# Reshaping a nanobody against UPF0235 protein A2Z35_02180

The starting design was a 120-residue nanobody (VHH) with no reliably predicted position on its target, UPF0235 protein A2Z35_02180 from Actinobacteria bacterium RBG_19FT_COMBO_36_27. All structures and binding effects here were computed rather than measured, so they may be mistaken.

Target sequence: MKTENVKLIITPNSAVSGVYGTYKDRIKIKLNSIPEKGRANKELIKFISNKTGVPRKNIKIIAGEKSIYKEISINHDKDLDLTSKLLSD

Starting nanobody: QVQLQESGGGLVQAGGSLRLSCAASGSNFSLYPMGWYRQAPGKEREFVAGINVIRSTTYADSVKGRFTISRDNDTVYLQMNSLKPEDTAVYYCAAGKGYNVGRPSRVDYWGQGTQVTVSS

Predicted structure:
Amino acid sequence: MKTENVKLIITPNSAVSGVYGTYKDRIKIKLNSIPEKGRANKELIKFISNKTGVPRKNIKIIAGEKSIYKEISINHDKDLDLTSKLLSD
Amino acid sequence: QVQLQESGGGLVQAGGSLRLSCAASGSNFSLYPMGWYRQAPGKEREFVAGINVIRSTTYADSVKGRFTISRDNDTVYLQMNSLKPEDTAVYYCAAGKGYNVGRPSRVDYWGQGTQVTVSS
Repeated sequence: MKTENVKLIITPNSAVSGVYGTYKDRIKIKLNSIPEKGRANKELIKFISNKTGVPRKNIKIIAGEKSIYKEISINHDKDLDLTSKLLSD
Repeated sequence: QVQLQESGGGLVQAGGSLRLSCAASGSNFSLYPMGWYRQAPGKEREFVAGINVIRSTTYADSVKGRFTISRDNDTVYLQMNSLKPEDTAVYYCAAGKGYNVGRPSRVDYWGQGTQVTVSS
């Protein structure tokens, strides 16, 4: 098992959830959720889980719970391509 | 031509700390993922920690919370705290041309290794 730490910048209230490149060592993610506290975070975890195949329980927000500047941890046993899967279409 | 040179290994008592460094030469390594592997006698080389091109960090769960990887352009560091006898191994610096070095097949360049010995 490995723990991968990823820095993100989040834009809620988007028509389609997706990854939109990078900004200053952060992966840019737009989420199709309303900008209410907690909803964007739940949608983020769901999005990462679906994109990577990692169960939601293994994905945690470790910094920036109330900020667009977030850091997550992903605990998994996959070969370290999770950044590449997040950046791919 | 690329060369990776490790330093900072040695003998330390359990609970102690060491800081490994790996200097890269021969190319602009700020563009490459880098990391650390280790190999104990009679065991396969195993992933320890990695840092990719956007500075995302990855740790084997056996070292998570004790080891910290960082980089400064073409030098990568491994701060090793709360060392255990099970951490005894030769530590290898690794670099690759893709997004990460999380499997040996993704590593394009290996260092020669530095011995870390943790006594009880």

Numbering runs sequentially along each chain, without an antibody scheme. Substitutions are always in the nanobody, and each variant was compared with the reference, the leading design at that point.

## Y99→G + R103→W

Neither CDR3 residue had contacts that could be trusted. The variant came out ahead in the prediction and became the reference. W103 lay against the target's K78 and D79, hydrogen-bonding to D79 and the K78 backbone, while G99 grazed D81 and S84. The indole may have given this target loop a broad surface to rest on, though either substitution could have contributed.

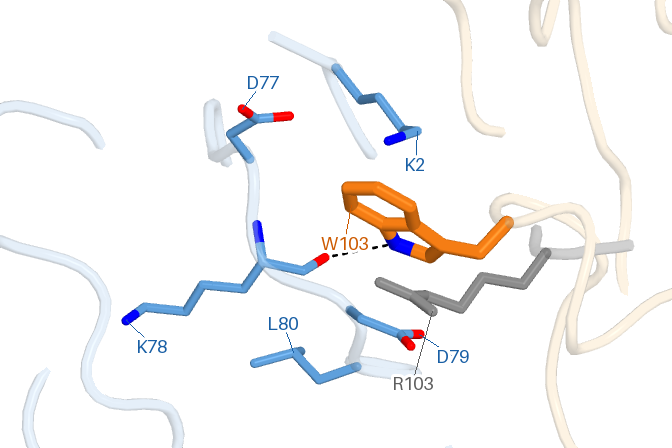
R103→W near target K78, D79 and L80, with the old side chain gray, the new one orange and target residues blue. In every panel, a dashed line is a polar contact in that particular model; a bond that most other predictions lack is treated as absent in the text.

## I54→L + G102→R + R106→G

In CDR2, I54 rested against the target's D25 and T83. In CDR3, G102 brushed target K2, and R106 formed a salt bridge with target D79. Predicted affinity fell sharply, and the nanobody could no longer be placed reliably. Arginine beside K2 may have been repelled, but the other substitutions were also suspects.

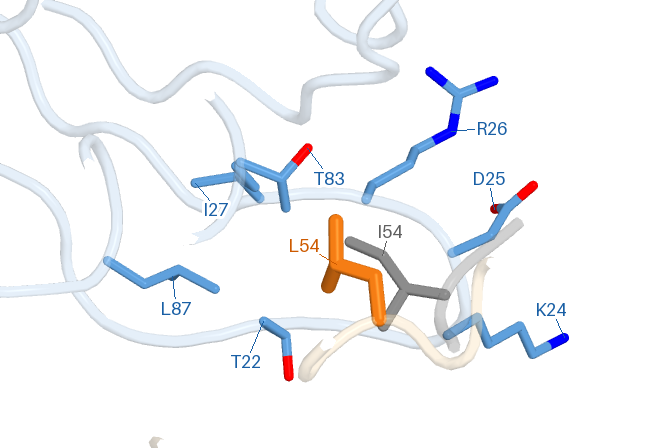
I54→L near target D25, I27 and T83.

## G102→H

Here only the glycine skimming the target's K2 was replaced. Computed binding dropped steeply, leaving no dependable pose. Histidine apparently did not suit CDR3 as it then stood, perhaps for lack of room.

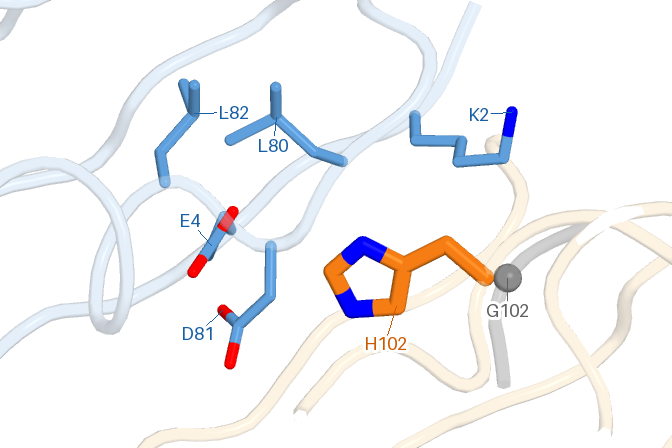
G102→H near target K2, E4, L80 and D81.

## S56→A + G99→Y + S105→M

S56 hydrogen-bonded to the target's T83 and N5 backbone, G99 lightly touched D81 and S84, and S105 had no lasting partner. The predicted loss was large, and the placement became uncertain. Alanine lacks serine's hydroxyl, and the returning tyrosine may have crowded the interface.

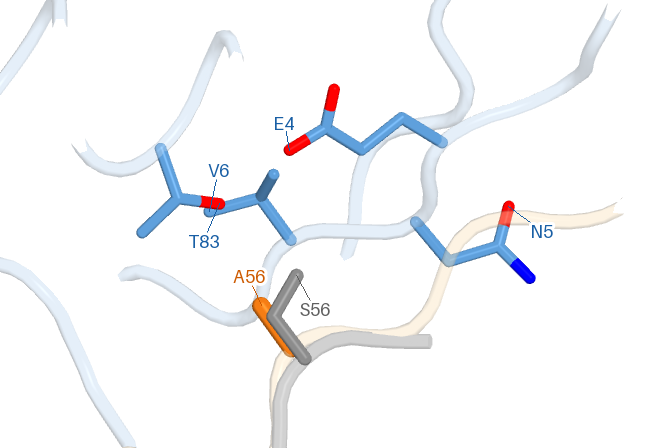
S56→A near target N5, V6 and T83.

## V53→W + G102→H

V53, in CDR2, made no consistent contact, while G102 just reached the target's K2. The pair came out behind in the prediction, without a trustworthy pose. Since histidine alone had already hurt this reference, the result said little about tryptophan.

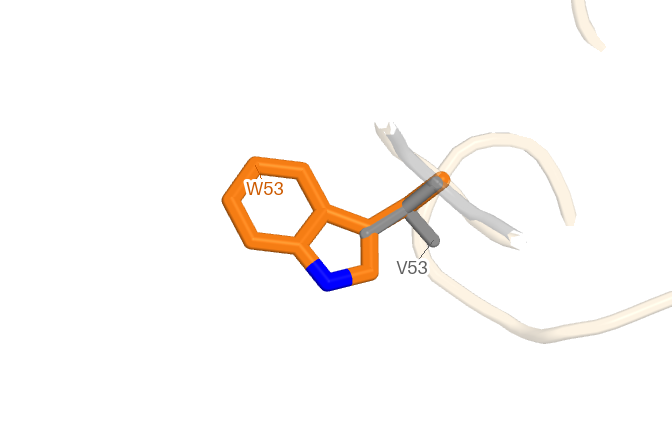
V53→W laid onto the earlier design's pose, with no target residue near enough to draw.

## I54→L + R106→P

This pair altered the isoleucine against target D25 and T83 and the arginine paired with D79. Computed binding went far down, and no clear docking emerged. Leucine branches differently from isoleucine and proline restricts the backbone, so either could have distorted its loop.

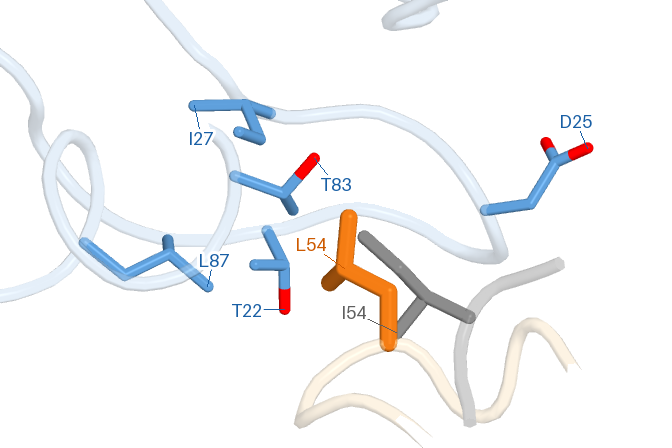
I54→L near target T22, D25 and T83.

## Y59→H + N100→H + S105→G

Y59 shared a backbone hydrogen bond with the target's T3. N100 bonded to the target's L80 backbone and leaned on D81, while S105 had no regular contact. The variant fell far behind in the prediction and lost its defined position. A ring at 100 may have fitted poorly beside D81, although its effect was not isolated.

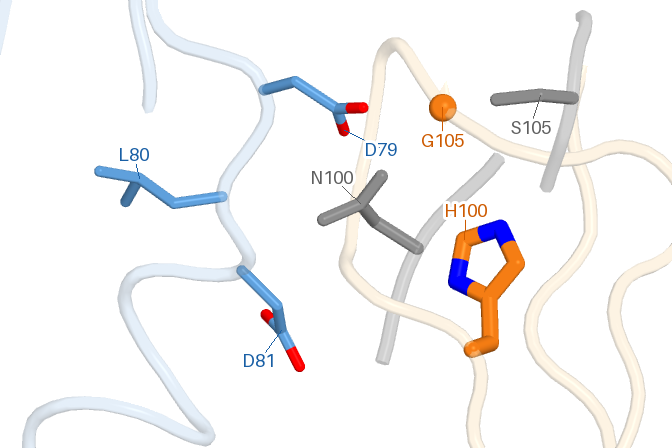
N100→H and S105→G laid onto the earlier design's pose, near target D79, L80 and D81.

## N52→W + I54→F + G102→W

N52 hydrogen-bonded to the target's T83, I54 lay against D25 and T83, and G102 grazed K2. A heavy predicted loss followed, with no credible pose. Three large aromatic groups were probably too much for this mostly polar surface.

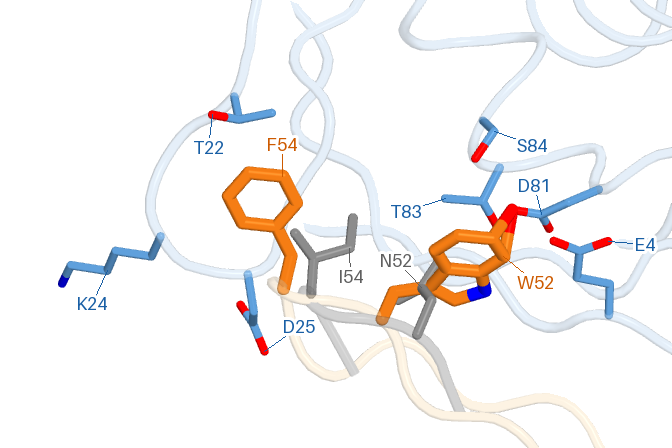
I54→F and N52→W near target D25, D81 and T83.

## I54→V + T57→V + S105→Y

I54 contacted target D25 and T83, and S105 had no steady partner. T57 paired backbones with target N5 and made a further hydrogen bond to it. Predicted affinity plunged, and the docking was unresolved. Valine mimics threonine's shape without its hydroxyl, which may have mattered, as may the shorter side chain at 54.

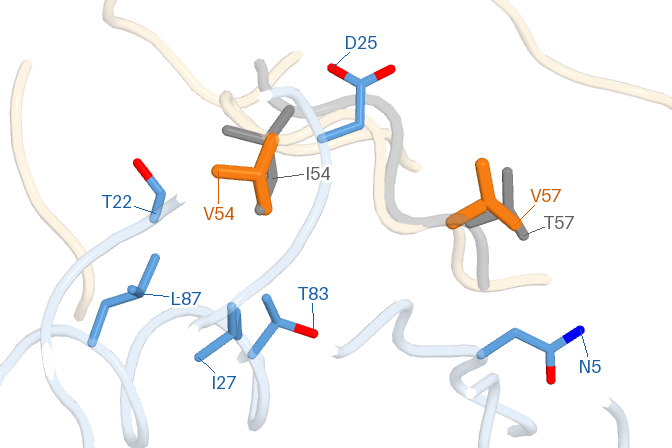
I54→V and T57→V near target N5, D25 and T83.

## L31→G + P33→A + Y59→V

The CDR1 residues L31 and P33 made no persistent contact, while Y59 paired its backbone with the target's T3. Computed binding went up, and all three were carried forward. V59 kept that backbone bond, and CDR1 stayed clear. T57 lost its extra bond to target N5, and T58 its contact with E4. The contacts did not explain the improvement, though valine's preference for extended backbones could have helped.

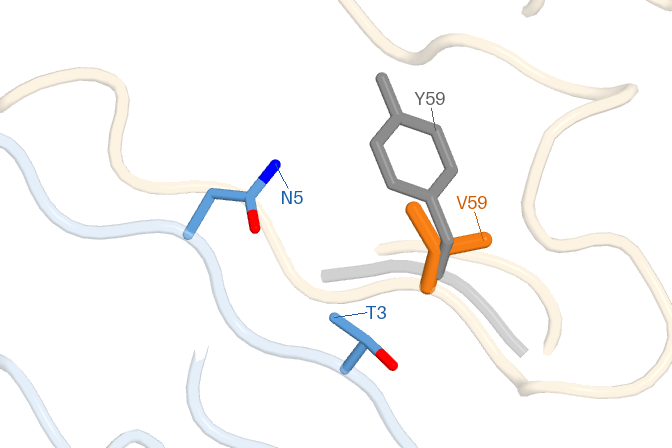
Y59→V near target T3 and N5.

## I54→Q + V59→S

I54 still sat against target D25 and T83, and V59 held the backbone bond to T3. The result was a large predicted loss with an unreliable pose. Both substitutions made a branched hydrophobic residue polar, possibly loosening the fit at 54 or the extended backbone at 59.

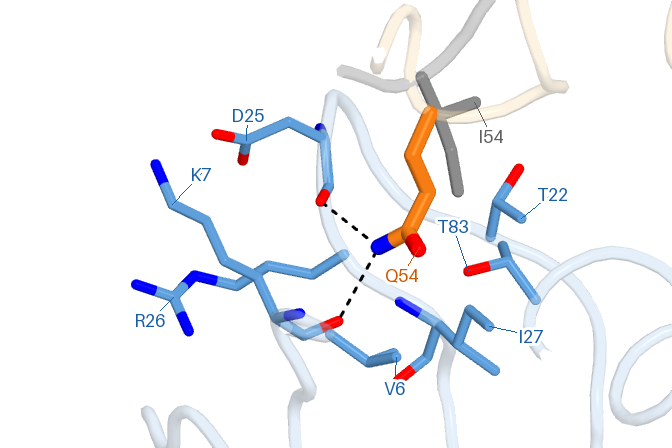
I54→Q near target T22, D25 and T83.

## V53→W

In this reference, V53 made glancing contact with the target's D25. Predicted affinity rose, and the variant became the reference. W53 reached L87 on the target's helix, while I54 gained contact with target T22 and S56 with V6. Covering leucine with a large hydrophobic ring was the likely benefit, perhaps masked earlier by the accompanying histidine.

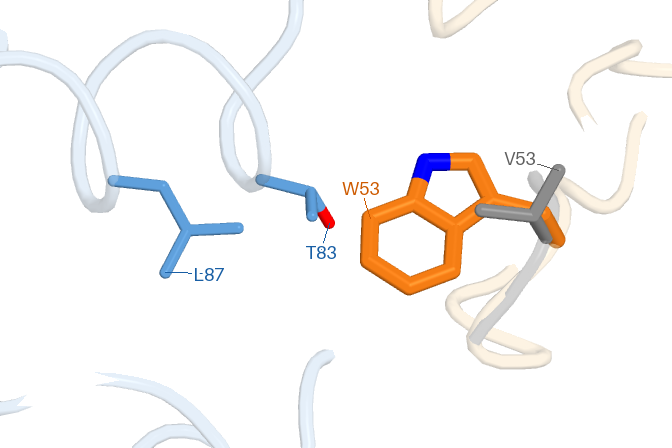
V53→W near target T83 and L87.

## N100→S + G102→H + R106→A

N100 leaned on the target's D81, G102 brushed K2, and R106 retained its salt bridge with D79. Together they gave a predicted gain and were kept. S100 stayed against D81 and hydrogen-bonded to it. H102 nestled among target K2, E4, L80 and D81, bonding to K2 through its own backbone and also to the L80 backbone. W103 shifted from target K78 toward L80 and D81, while the salt bridge and a G99 backbone bond to D81 disappeared.

Histidine had been unfavorable before, so its surroundings evidently mattered. The smaller residues at 100 and 106 may have let CDR3 accommodate it, but CDR1 and CDR2 had also changed since then.

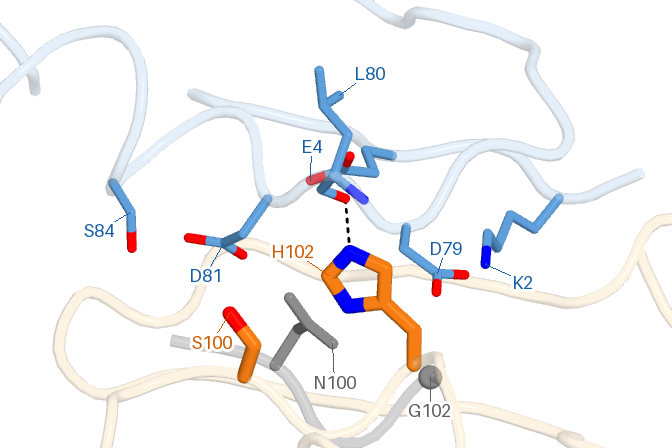
G102→H and N100→S near target K2, E4, L80 and D81.

## T58→S + G99→S

T58 now lay against the target's K2 and E4, and G99 scarcely reached D81. Computed binding went down sharply, with no settled pose. Losing threonine's methyl may have weakened the packing, or position 99 may need glycine's flexibility and small size.

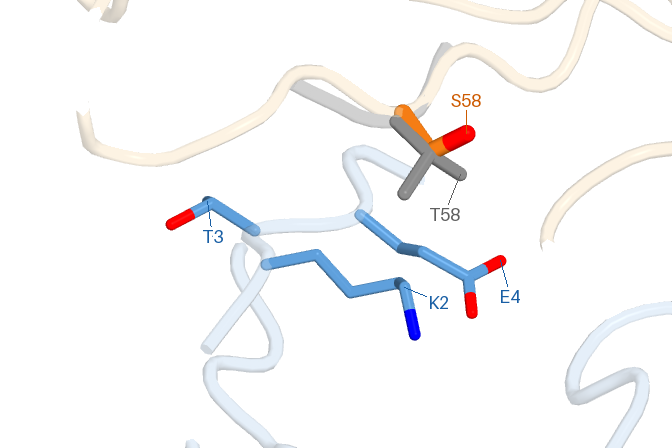
T58→S near target K2, T3 and E4.

## W103→R

W103 covered the target's D79, L80 and D81. Restoring arginine put the variant far behind in the prediction. R103 touched only D79, S100 lost its hold on D81, and S56 lost its bond to the N5 backbone. New bonds from N52 to target D81 and S56 to T83 did not compensate. Despite its acidic residues, this loop seemed to favor a broad ring over a positive charge at 103.

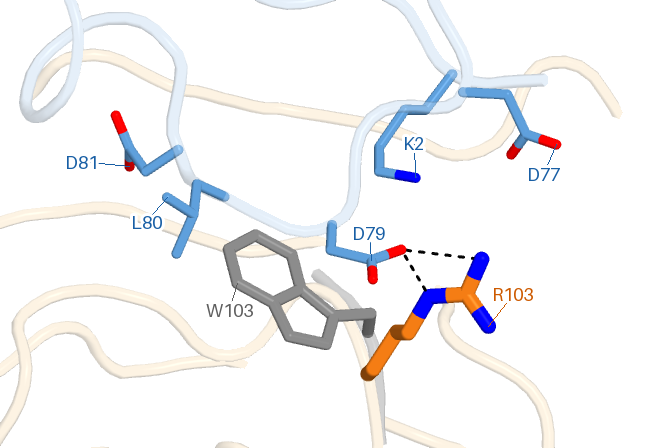
W103→R near target D79, L80 and D81.

## W53→I

W53 rested on the target's L87. With isoleucine there, predicted affinity fell steeply. I53 merely grazed target D25, and the S56 bond to N5, the S100 bond to D81 and the H102 packing against K2 were lost. Hydrophobicity alone seemed insufficient: tryptophan's reach probably steadied both loops on the target.

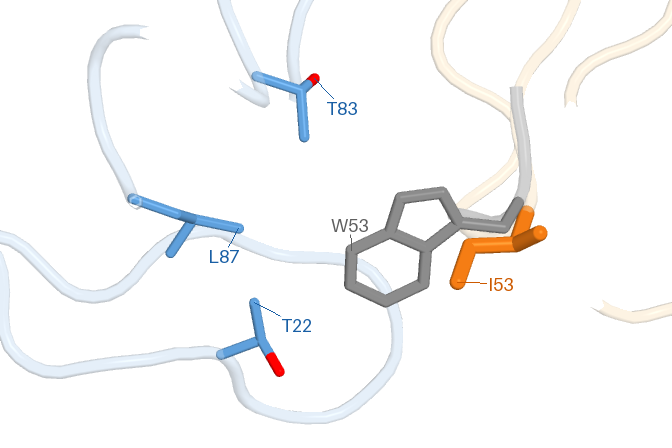
W53→I near target T22, T83 and L87.

## The final design and what the target favors

The best design was the reference established by N100→S + G102→H + R106→A, which also carried L31→G, P33→A, V53→W, Y59→V, Y99→G and R103→W. It came out far ahead of the start in the prediction, with a confidently modelled interface.

Final nanobody: QVQLQESGGGLVQAGGSLRLSCAASGSNFSGYAMGWYRQAPGKEREFVAGINWIRSTTVADSVKGRFTISRDNDTVYLQMNSLKPEDTAVYYCAAGKGGSVHWPSAVDYWGQGTQVTVSS

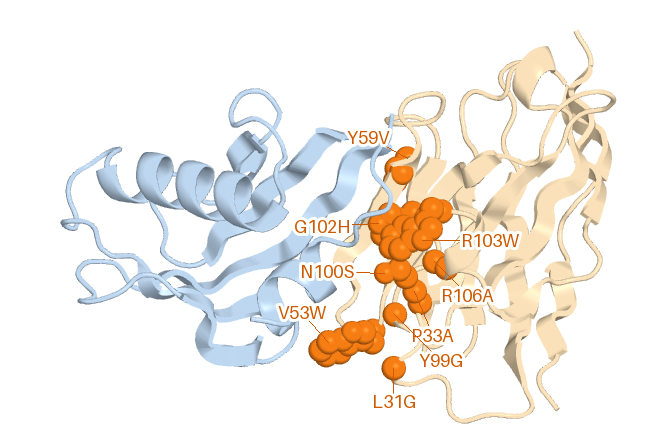
The final complex, with the target pale blue, the nanobody pale orange and side chains differing from the start as orange spheres.

The predictions favor a CDR2 that runs along the target's N-terminal strand. Nanobody T57 and V59 paired backbones with target N5 and T3, S56 bonded to the N5 backbone, and T58 lay against K2 and E4, suggesting small hydroxyl-bearing or β-branched residues here. Framework D61 extended the pairing to target M1 and bonded to T3 and N75, with K64 also against T3. Nearby, nanobody N52 bonded to target T83, and I54 and R55 met D25, the arginine through a salt bridge. R55, D61 and K64 were never varied.

The clearest predicted preferences, each tested by single substitution, are for tryptophan at nanobody position 53, reaching target L87, and at 103, covering target D79 to D81. CDR3 also appears to favor glycine at 99, a small hydrogen-bonding residue at 100 and, only in a compatible setting, histidine at 102. The salt bridge from 106 was dispensable in that combination.

The predictions argue against shrinking W53, returning arginine to 103, or adding several bulky rings at once. Every variant replacing I54 also fared poorly, but each carried other substitutions, so keeping that isoleucine is prudent rather than proven necessary.